# Mutating a nanobody against a SPOR domain-containing protein

A helical tyrosine near the target's C-terminus is the most distinctive residue of the site, which also offers lysines and hydrophobic side chains. The target is a SPOR domain-containing protein from a Peptococcaceae bacterium, and the binder is a nanobody. All structures and changes in binding are computational predictions, unconfirmed by measurement.

Target sequence: MADWINGPCFYVSCVDGDKFVLLAGPFRTHQEALDLVDKAAKLACKLDRKAAFYSFGTVKMADGHKQGILNKYLGV

Starting nanobody: EVKLVESGGGLVQPGGSLRLSCAASGSISSFLIMGWYRQTPGKQRDLVADILSDGDTVYGDSVKGRFTISRDNTKNTVYLQMNSLKPEDTAVYYCYGFSFSEGEYWGQGTQVTVSS

The two are predicted to dock like this:
């Protein structure tokens, strides 16, 4: 049983070199993801001191079959 | 390569207690998130408890007040103290870990059975 968005969606993302992580999502709109970037980045930095060196932003995905790693800690 | 090693499952009577342990083995930084999920046949894995690297905890609603997650400050080890066990707590319990460098990891699962 998948708890997912079927079709294009948006996530808050985190990039460090070749590493790519979906932090929050899926969201149906870009604005929903964008509104959470700062909060997600702050939480990531609180949890891992090296996250201060990561790139945080948004990404559009073909589908939303994965849940963001920090969803339950961000209230999503 | 990181491996999560679980122990402590078993059979217990209602009202009893069990303590689960999970250690990350191998060469790795501390996990940002470690925790426990449980699964009954035909259902998705449900959160039991998480502990974050800053010490914050999150519990599933059905276990609040009965279960306590904790960690050993000297290693990547988490414990789940399960008190006042009910038949509804019967499930396979999986250790979970996440780090940015290694990604997500799951243990093999340990059966907990609460039966009179």
């Amino acid at each position: 049983m998948a708890d997912w968005i079927n079709g294009p969606c948006f996530y808050v993302s985190c990039v460090d070199g070749d590493k790519f992580v979906l932090l929050a999502g899926p969201f149906r709109t870009h604005q929903e993801a964008l509104d959470l970037v700062d909060k997600a980045a702050k939480l990531a930095c609180k949890l891992d001191r090296k996250a201060a060196f990561y790139s945080f932003g948004t990404v559009k995905m073909a589908d939303g079959h994965k849940q963001g790693i920090l969803n339950k800690y961000l209230g999503v | 390569e990181v491996k999560l090693v679980e122990s402590g499952g078993g059979l217990v009577q209602p009202g009893g207690s069990l303590r689960l342990s999970c250690a990350a083995s191998g060469s790795i930084s501390s996990f940002l998130i470690m925790g426990w999920y449980r699964q009954t046949p035909g259902k998705q894995r449900d959160l039991v408890a998480d502990i974050l690297s800053d010490g914050d905890t999150v519990y599933g609603d059905s276990v609040k007040g009965r279960f306590t997650i904790s960690r050993d400050n000297t290693k990547n080890t988490v414990y789940l103290q399960m008190n006042s066990l009910k038949p509804e707590d019967t499930a396979v319990y999986y250790c979970y870990g996440f780090s940015f460098s290694e990604g997500e990891y799951w243990g093999q699962g340990t059966q907990v059975t609460v039966s009179s």

Numbering is sequential along each chain rather than by an antibody scheme. Initially, the binder's CDR2 lies against target Lys46, Leu47, Lys72 and Tyr73, with CDR1 touching Leu47 and Tyr73. CDR3 covers target Val21, Leu23, Ala44, Asp48, Tyr54 and Ile69. All mutations are in the binder, and each mutant is built from and compared with the reference, the best design so far.

## I33D/L52F/Y96W

I33D/L52F/Y96W is far inferior by the score and yields no reliable complex. In the reference, binder Ile33 and Leu52 flank target Tyr73, while binder Tyr96 grazes target Ile69. Added charge or bulk may disturb this arrangement, but the effects cannot be separated.

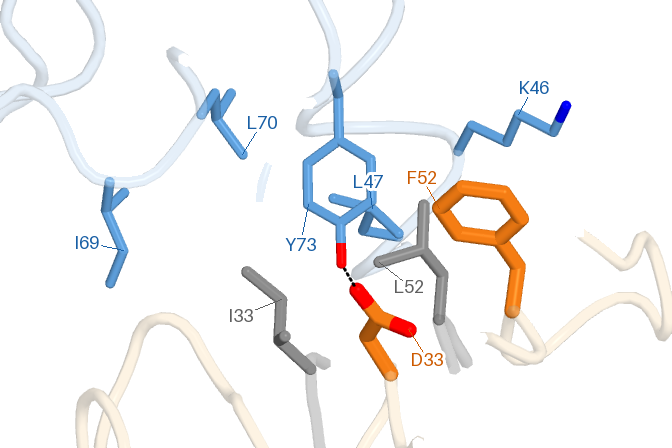
L52F and I33D near target Leu47, Ile69 and Tyr73, with old side chains in gray, new ones in orange and target residues in blue. Dashes in these pictures mark polar contacts in a single prediction; a bond that most other predictions lack is treated as absent in the text.

## L32A

L32A comes out ahead in the prediction and becomes the reference. The shortened CDR1 residue still touches target Leu47, so leucine's bulk appears unnecessary. Binder Val58 gains contact with target Lys72, while binder Phe100 loses target Val21. These shifts do not clearly explain the gain.

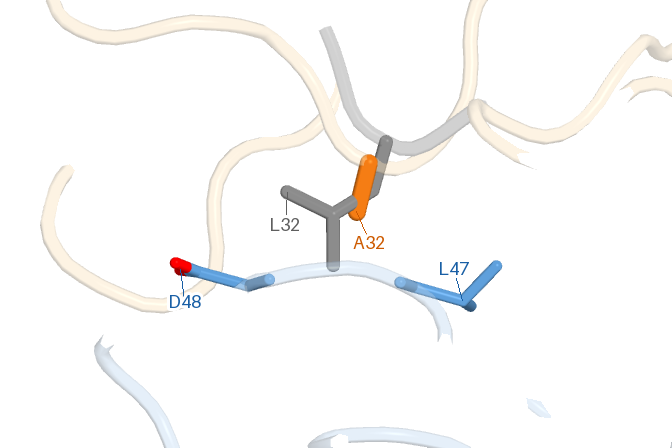
L32A beside target Leu47 and Asp48.

## F98V/S101Y

With F98V/S101Y, the design falls far behind in the prediction, and its placement is uncertain. In the reference CDR3, Phe98 covers target Val21 and Ile69, and the Ser101 backbone hydrogen-bonds to target Lys19. Valine may be too short to span that hydrophobic pair, although it is not tested alone.

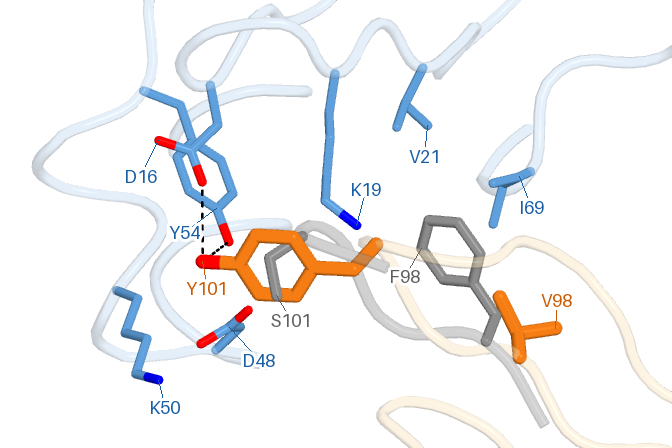
S101Y and F98V near target Lys19, Val21, Tyr54 and Ile69.

## I33L/F98K/F100M

The score marks I33L/F98K/F100M as far inferior, with no dependable binding pose. Besides altering the CDR1 contact with target Tyr73, this mutant removes both CDR3 phenylalanine rings, replacing one with a charged side chain. The largely nonpolar surface beneath them probably suits that exchange poorly.

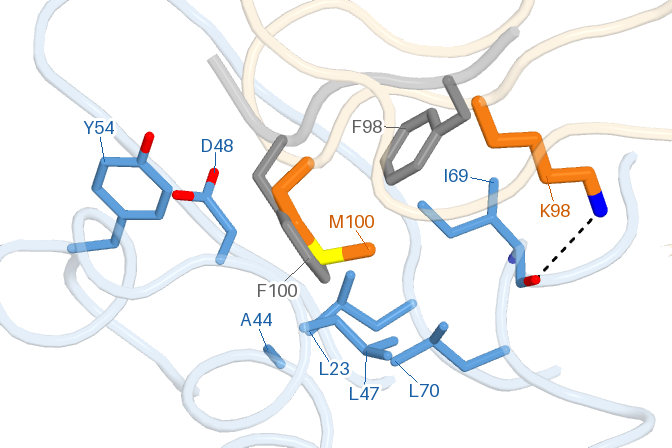
F100M and F98K near target Leu23, Ala44, Tyr54 and Ile69.

## I33T/S53Q/Y96F

I33T/S53Q/Y96F comes out far behind in the prediction and has no credible docked structure. Threonine offers target Tyr73 less nonpolar surface than isoleucine, and glutamine replaces a serine that hydrogen-bonds to the target Leu47 backbone. Binder position 96, near target Ile69, loses its hydroxyl. Which change matters is unresolved.

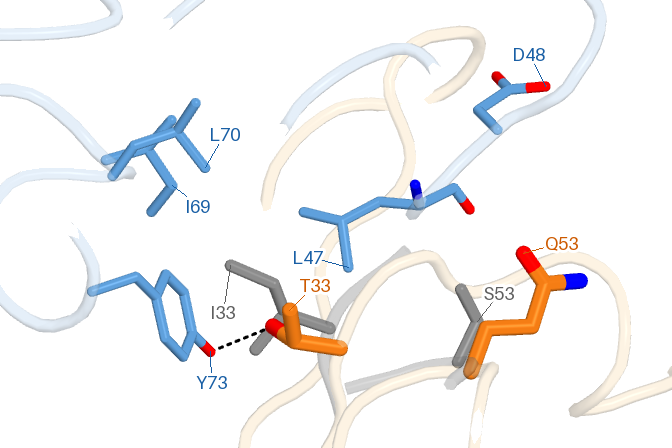
I33T and S53Q near target Leu47, Asp48 and Tyr73.

## L52F/F98Y/F100H

L52F/F98Y/F100H is also far inferior by the score, and no pose can be trusted. A ring replaces the leucine against target Leu47 and Tyr73, and both CDR3 rings become more polar. Aromatic character alone may not suffice in CDR3, though L52F, now in a second poor mutant, could be responsible.

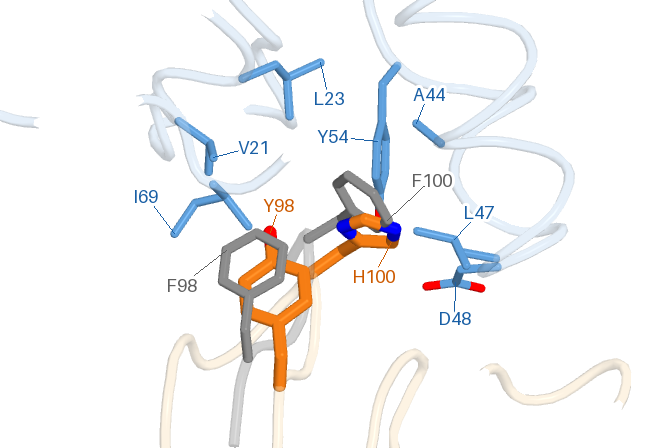
F100H and F98Y near target Val21, Leu23, Tyr54 and Ile69.

## L52T/D54L/Y96F

Superior by the score, L52T/D54L/Y96F becomes the reference. Binder Thr52 keeps target Leu47 and Tyr73. Binder Leu54 gives up the aspartate's salt bridge to target Lys46 but still packs against Lys46 and Leu47, plausibly because leucine suits the lysine's hydrocarbon stem. Binder Phe96 meets target Ile69 more fully.

Elsewhere, target Tyr73 gains a backbone hydrogen bond with binder Asp50 and packing from binder Asp56, while binder Ala32 and Glu104 lose their contacts. The credit belongs to the combination.

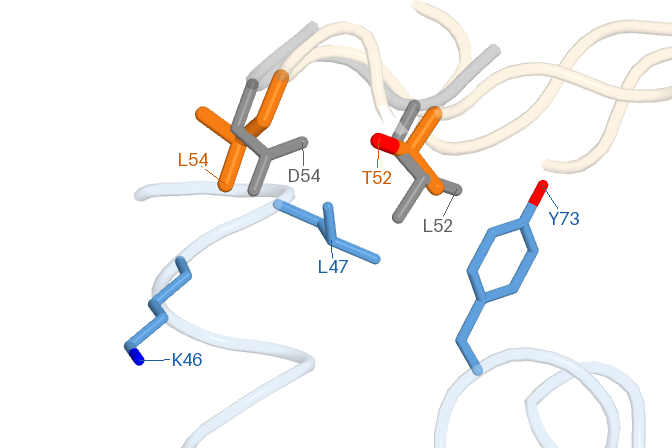
D54L and L52T beside target Lys46, Leu47 and Tyr73.

## L54I/F98W

The prediction puts L54I/F98W ahead, and both mutations carry forward. Binder Ile54 retains target Lys46 and Leu47, and binder Trp98 retains target Val21 and Ile69, which its broader ring may cover better. The binder's Ile51 backbone gains a hydrogen bond to target Tyr73, although its Ile33, Phe96 and Phe100 each lose a contact. Neither mutation is isolated.

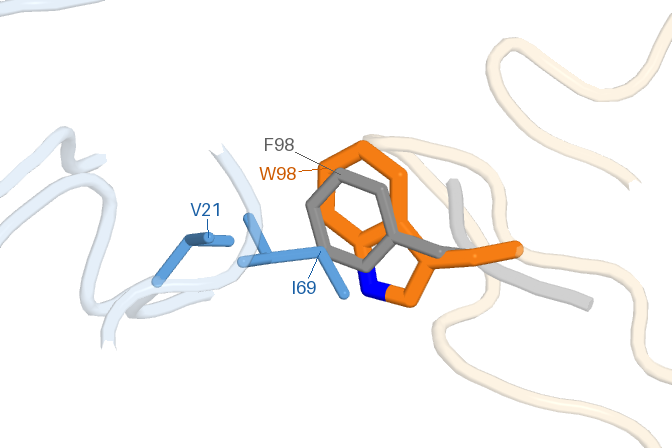
F98W beside target Val21 and Ile69.

## D50E/I51L/S101Y

D50E/I51L/S101Y is about level by the score, so the reference stands. Binder Glu50 preserves the salt bridge to target Lys72 and hydrogen-bonds to Tyr73, though without packing on it. Binder Leu51 and Tyr101 lose the backbone hydrogen bonds at their positions and only brush the target. Retaining the acid may be what matters. Tolerance of S101Y here also points toward F98V as the earlier liability.

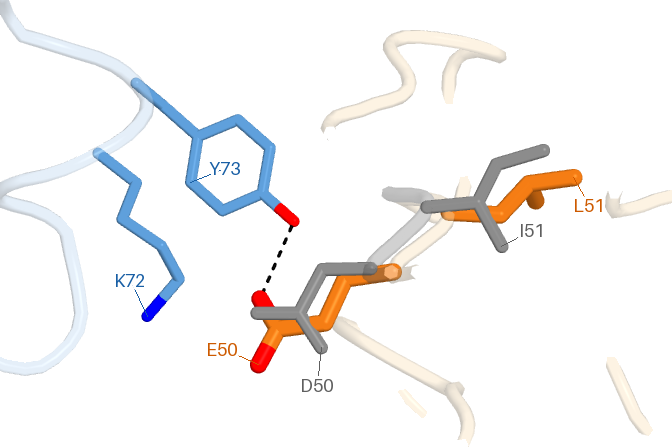
D50E and I51L beside target Lys72 and Tyr73.

## D50Y/T52K/T57Y

D50Y/T52K/T57Y lands far behind in the prediction, without a reliable pose. It removes the acid paired with target Lys72, puts a positive charge where threonine meets target Leu47 and Tyr73, and enlarges a marginal Tyr73 contact. Electrostatics and crowding could both contribute near this lysine-bearing surface.

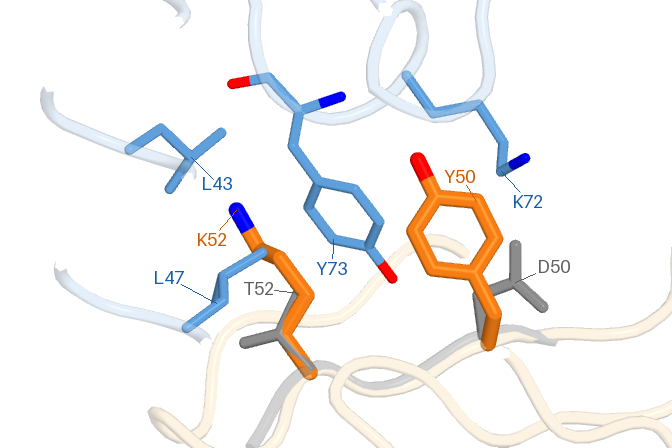
D50Y and T52K, overlaid on the earlier design's pose, near target Leu43, Leu47, Lys72 and Tyr73.

## I33R/F96D/F100G

By the score, I33R/F96D/F100G is far inferior. Binder Arg33 hydrogen-bonds to the target Ile69 backbone and rests on Tyr73, but binder Asp96 makes no lasting contact. Glycine at binder position 100 largely vacates the surface formed by target Ala44, Asp48 and Tyr54. The salt bridge to target Lys72 and the hydrogen bond to Lys19 also disappear, and new packing by binder Gln44 and Trp98 apparently cannot compensate.

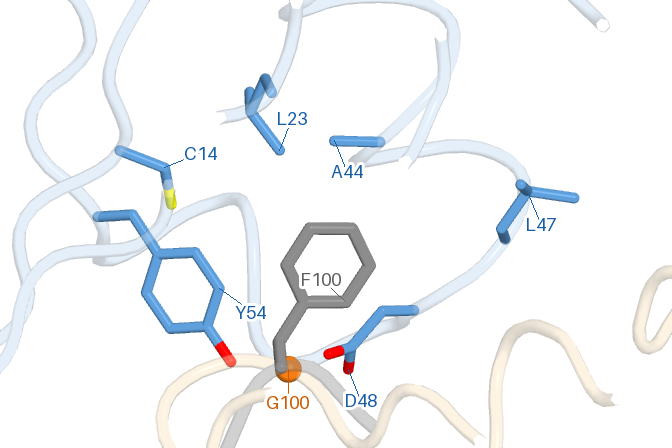
F100G near target Leu23, Ala44, Asp48 and Tyr54.

## T52A/I54Y/F100M

T52A/I54Y/F100M comes out behind in the prediction. Binder Ala52 loses target Leu47 but gains a backbone hydrogen bond to Tyr73, as binder Asp50 loses its own. The new tyrosine extends to target Leu43. Binder Met100 keeps target Ala44 and Tyr54 and trades Asp48 for Ala51. A flexible chain may fit here less well than a flat ring, though the other mutations confound this reading.

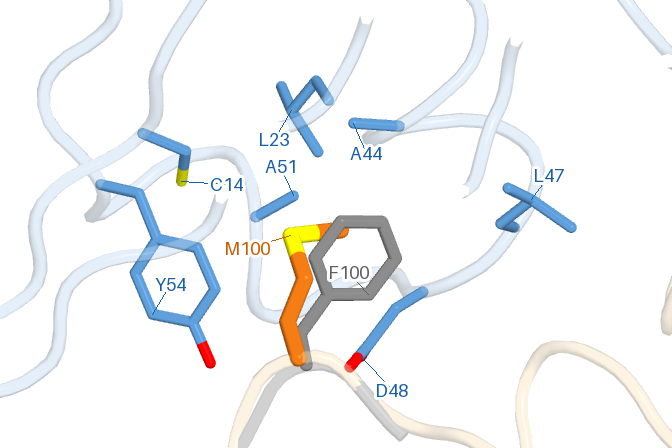
F100M near target Ala44, Asp48, Ala51 and Tyr54.

## T52M/S53W/F100M

T52M/S53W/F100M is far inferior by the score, and the complex cannot be modelled with confidence. The preceding mutant holds a pose with F100M, so suspicion falls on CDR2. Methionine and tryptophan may crowd target Leu47, where the reference has the compact threonine and serine.

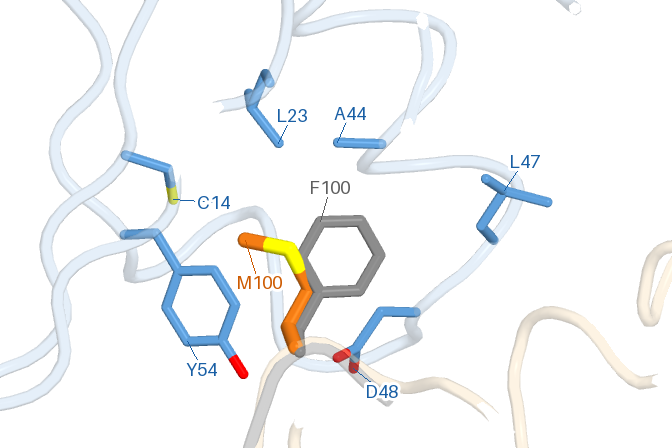
F100M near target Leu23, Ala44, Asp48 and Tyr54.

## F100W/S101V

F100W/S101V finishes far behind in the prediction. Binder Trp100 keeps the phenylalanine's partners and adds target Cys14, Val21 and Leu23, while the binder's Val101 backbone still bonds to target Lys19. The contacts do not explain the loss. Strain from the larger ring or branched neighbor is possible.

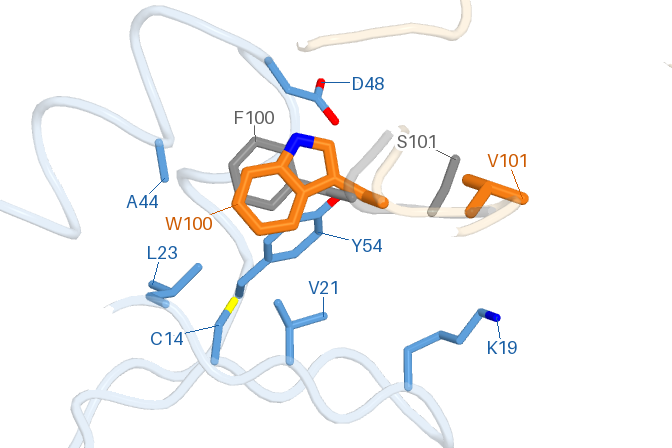
F100W and S101V near target Cys14, Lys19, Val21, Leu23 and Tyr54.

## I51N/F100L

I51N/F100L proves inferior by the score. Binder Asn51 retains the backbone hydrogen bond to target Tyr73. Binder Leu100 keeps target Tyr54 but exchanges Ala44 and Asp48 for Cys14, Val21 and Ala51, while binder Trp98 loses Val21. Leucine may rearrange the CDR3 packing unfavorably, although the asparagine could also cost something.

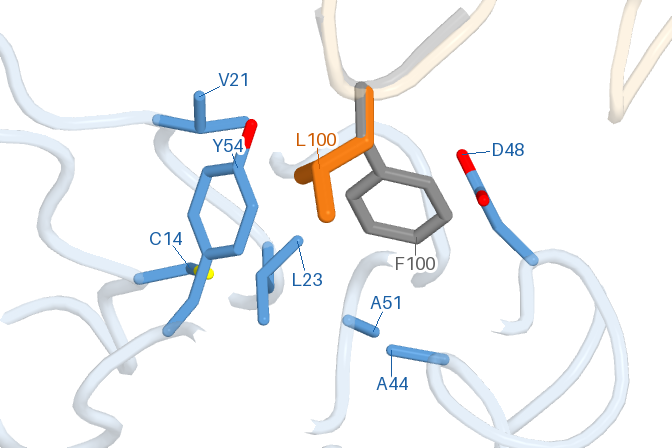
F100L near target Cys14, Val21, Ala44, Ala51 and Tyr54.

## V58D

The single mutation V58D falls behind in the prediction. This CDR2 residue gains a salt bridge to target Lys72 but stops packing on Tyr73. Binder Leu47 also loses Lys72, and binder Ile51 loses its hydrogen bond to Tyr73. A second acid for this lysine seems worth less than the contacts it displaces.

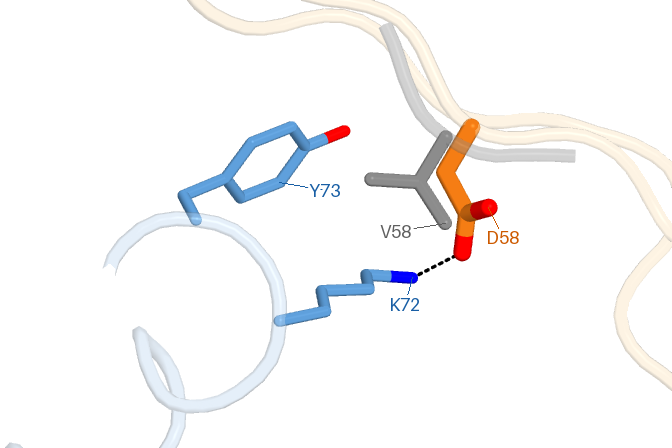
V58D beside target Lys72 and Tyr73.

## W98Q

W98Q is inferior by the score. Glutamine retains target Ile69 but loses Val21, and the binder Ile51 hydrogen bond disappears, despite added packing by binder Ile33 and Phe100. This isolated mutation supports the inference that a large hydrophobic ring is useful for spanning target Val21 and Ile69.

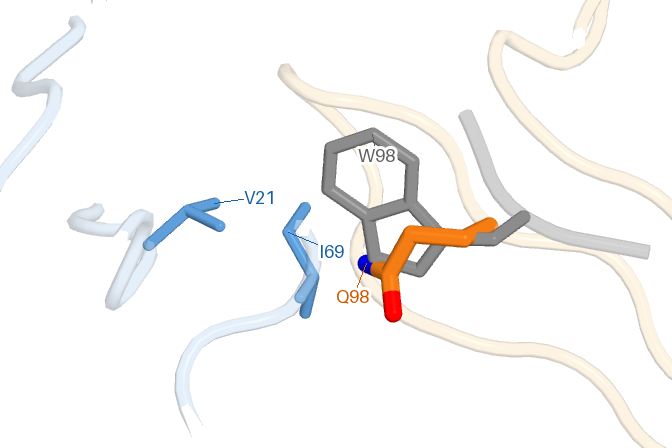
W98Q beside target Val21 and Ile69.

## T52L/S53I/V58A

T52L/S53I/V58A comes out ahead in the prediction and becomes the reference. The restored binder Leu52 contacts target Leu47 and Tyr73. Binder Ile53 replaces serine's hydrogen bond with packing on target Leu47, which binder Phe100 also reaches. Binder Ala58 keeps target Lys72 and Tyr73 and forms a backbone hydrogen bond to Tyr73, as binder Ile51 loses its own. Fuller enclosure of target Leu47 is a plausible shared benefit.

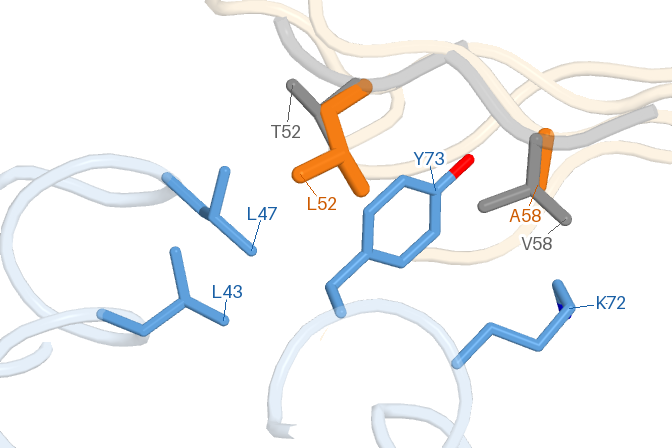
T52L and V58A near target Leu43, Leu47, Lys72 and Tyr73.

## D50I/D56M/F100D

The prediction leaves D50I/D56M/F100D far behind, with no trustworthy pose. Isoleucine cannot reproduce the aspartate's salt bridge to target Lys72 or its side-chain hydrogen bond to Tyr73, and methionine alters another Tyr73 contact. Binder Asp100 would put a negative charge on a largely hydrophobic surface beside target Asp48. Several liabilities probably combine.

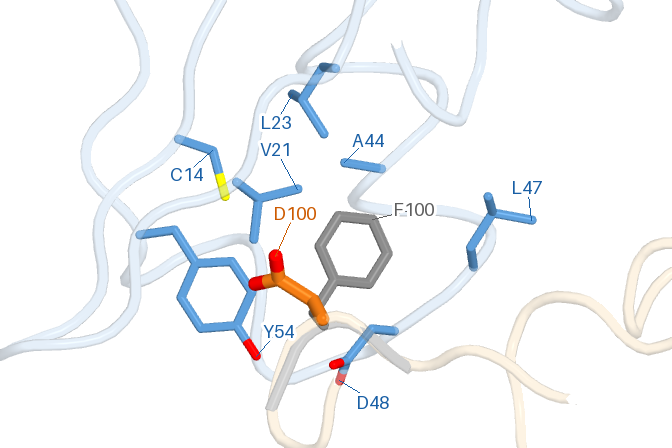
F100D, overlaid on the earlier design's pose, near target Ala44, Leu47, Asp48 and Tyr54.

## The resulting design

The best design overall is the T52L/S53I/V58A mutant, which differs from the start by L32A/S53I/D54I/V58A/Y96F/F98W. It is far superior to the start by the score, and its interface is predicted with confidence.

Final nanobody: EVKLVESGGGLVQPGGSLRLSCAASGSISSFAIMGWYRQTPGKQRDLVADILIIGDTAYGDSVKGRFTISRDNTKNTVYLQMNSLKPEDTAVYYCFGWSFSEGEYWGQGTQVTVSS

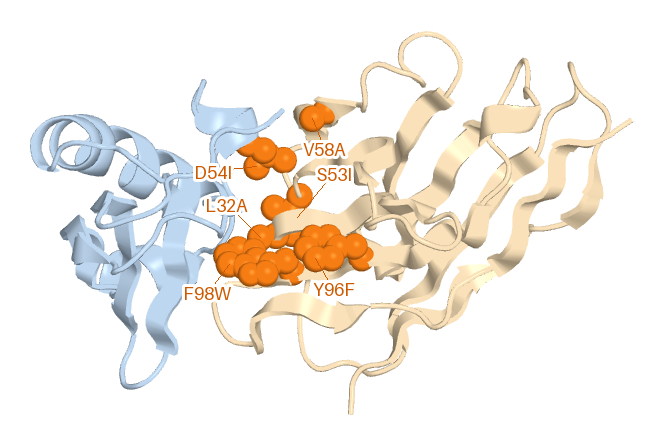
The whole final complex, with the target in pale blue, the binder in pale orange and side chains that differ from the start as orange spheres.

## What the predictions favor

At target Lys72 and Tyr73, the predictions favor an acid at binder position 50 and a small nonpolar residue at 58. Around target Lys46 and Leu47, they favor aliphatic CDR2 side chains, here Leu52, Ile53 and Ile54, with alanine sufficient at binder position 32. In CDR3, they favor tryptophan or phenylalanine at 98 across target Val21 and Ile69, and phenylalanine at 100 against target Ala44, Asp48 and Tyr54.

They disfavor an acid at binder position 58 and glutamine at 98. On the weaker evidence of combined mutations, they also argue against removing the acid at 50, putting aromatic or long side chains at 52, and replacing binder Ile33 or Phe100. An extra salt bridge or a wider footprint does not by itself improve predicted binding.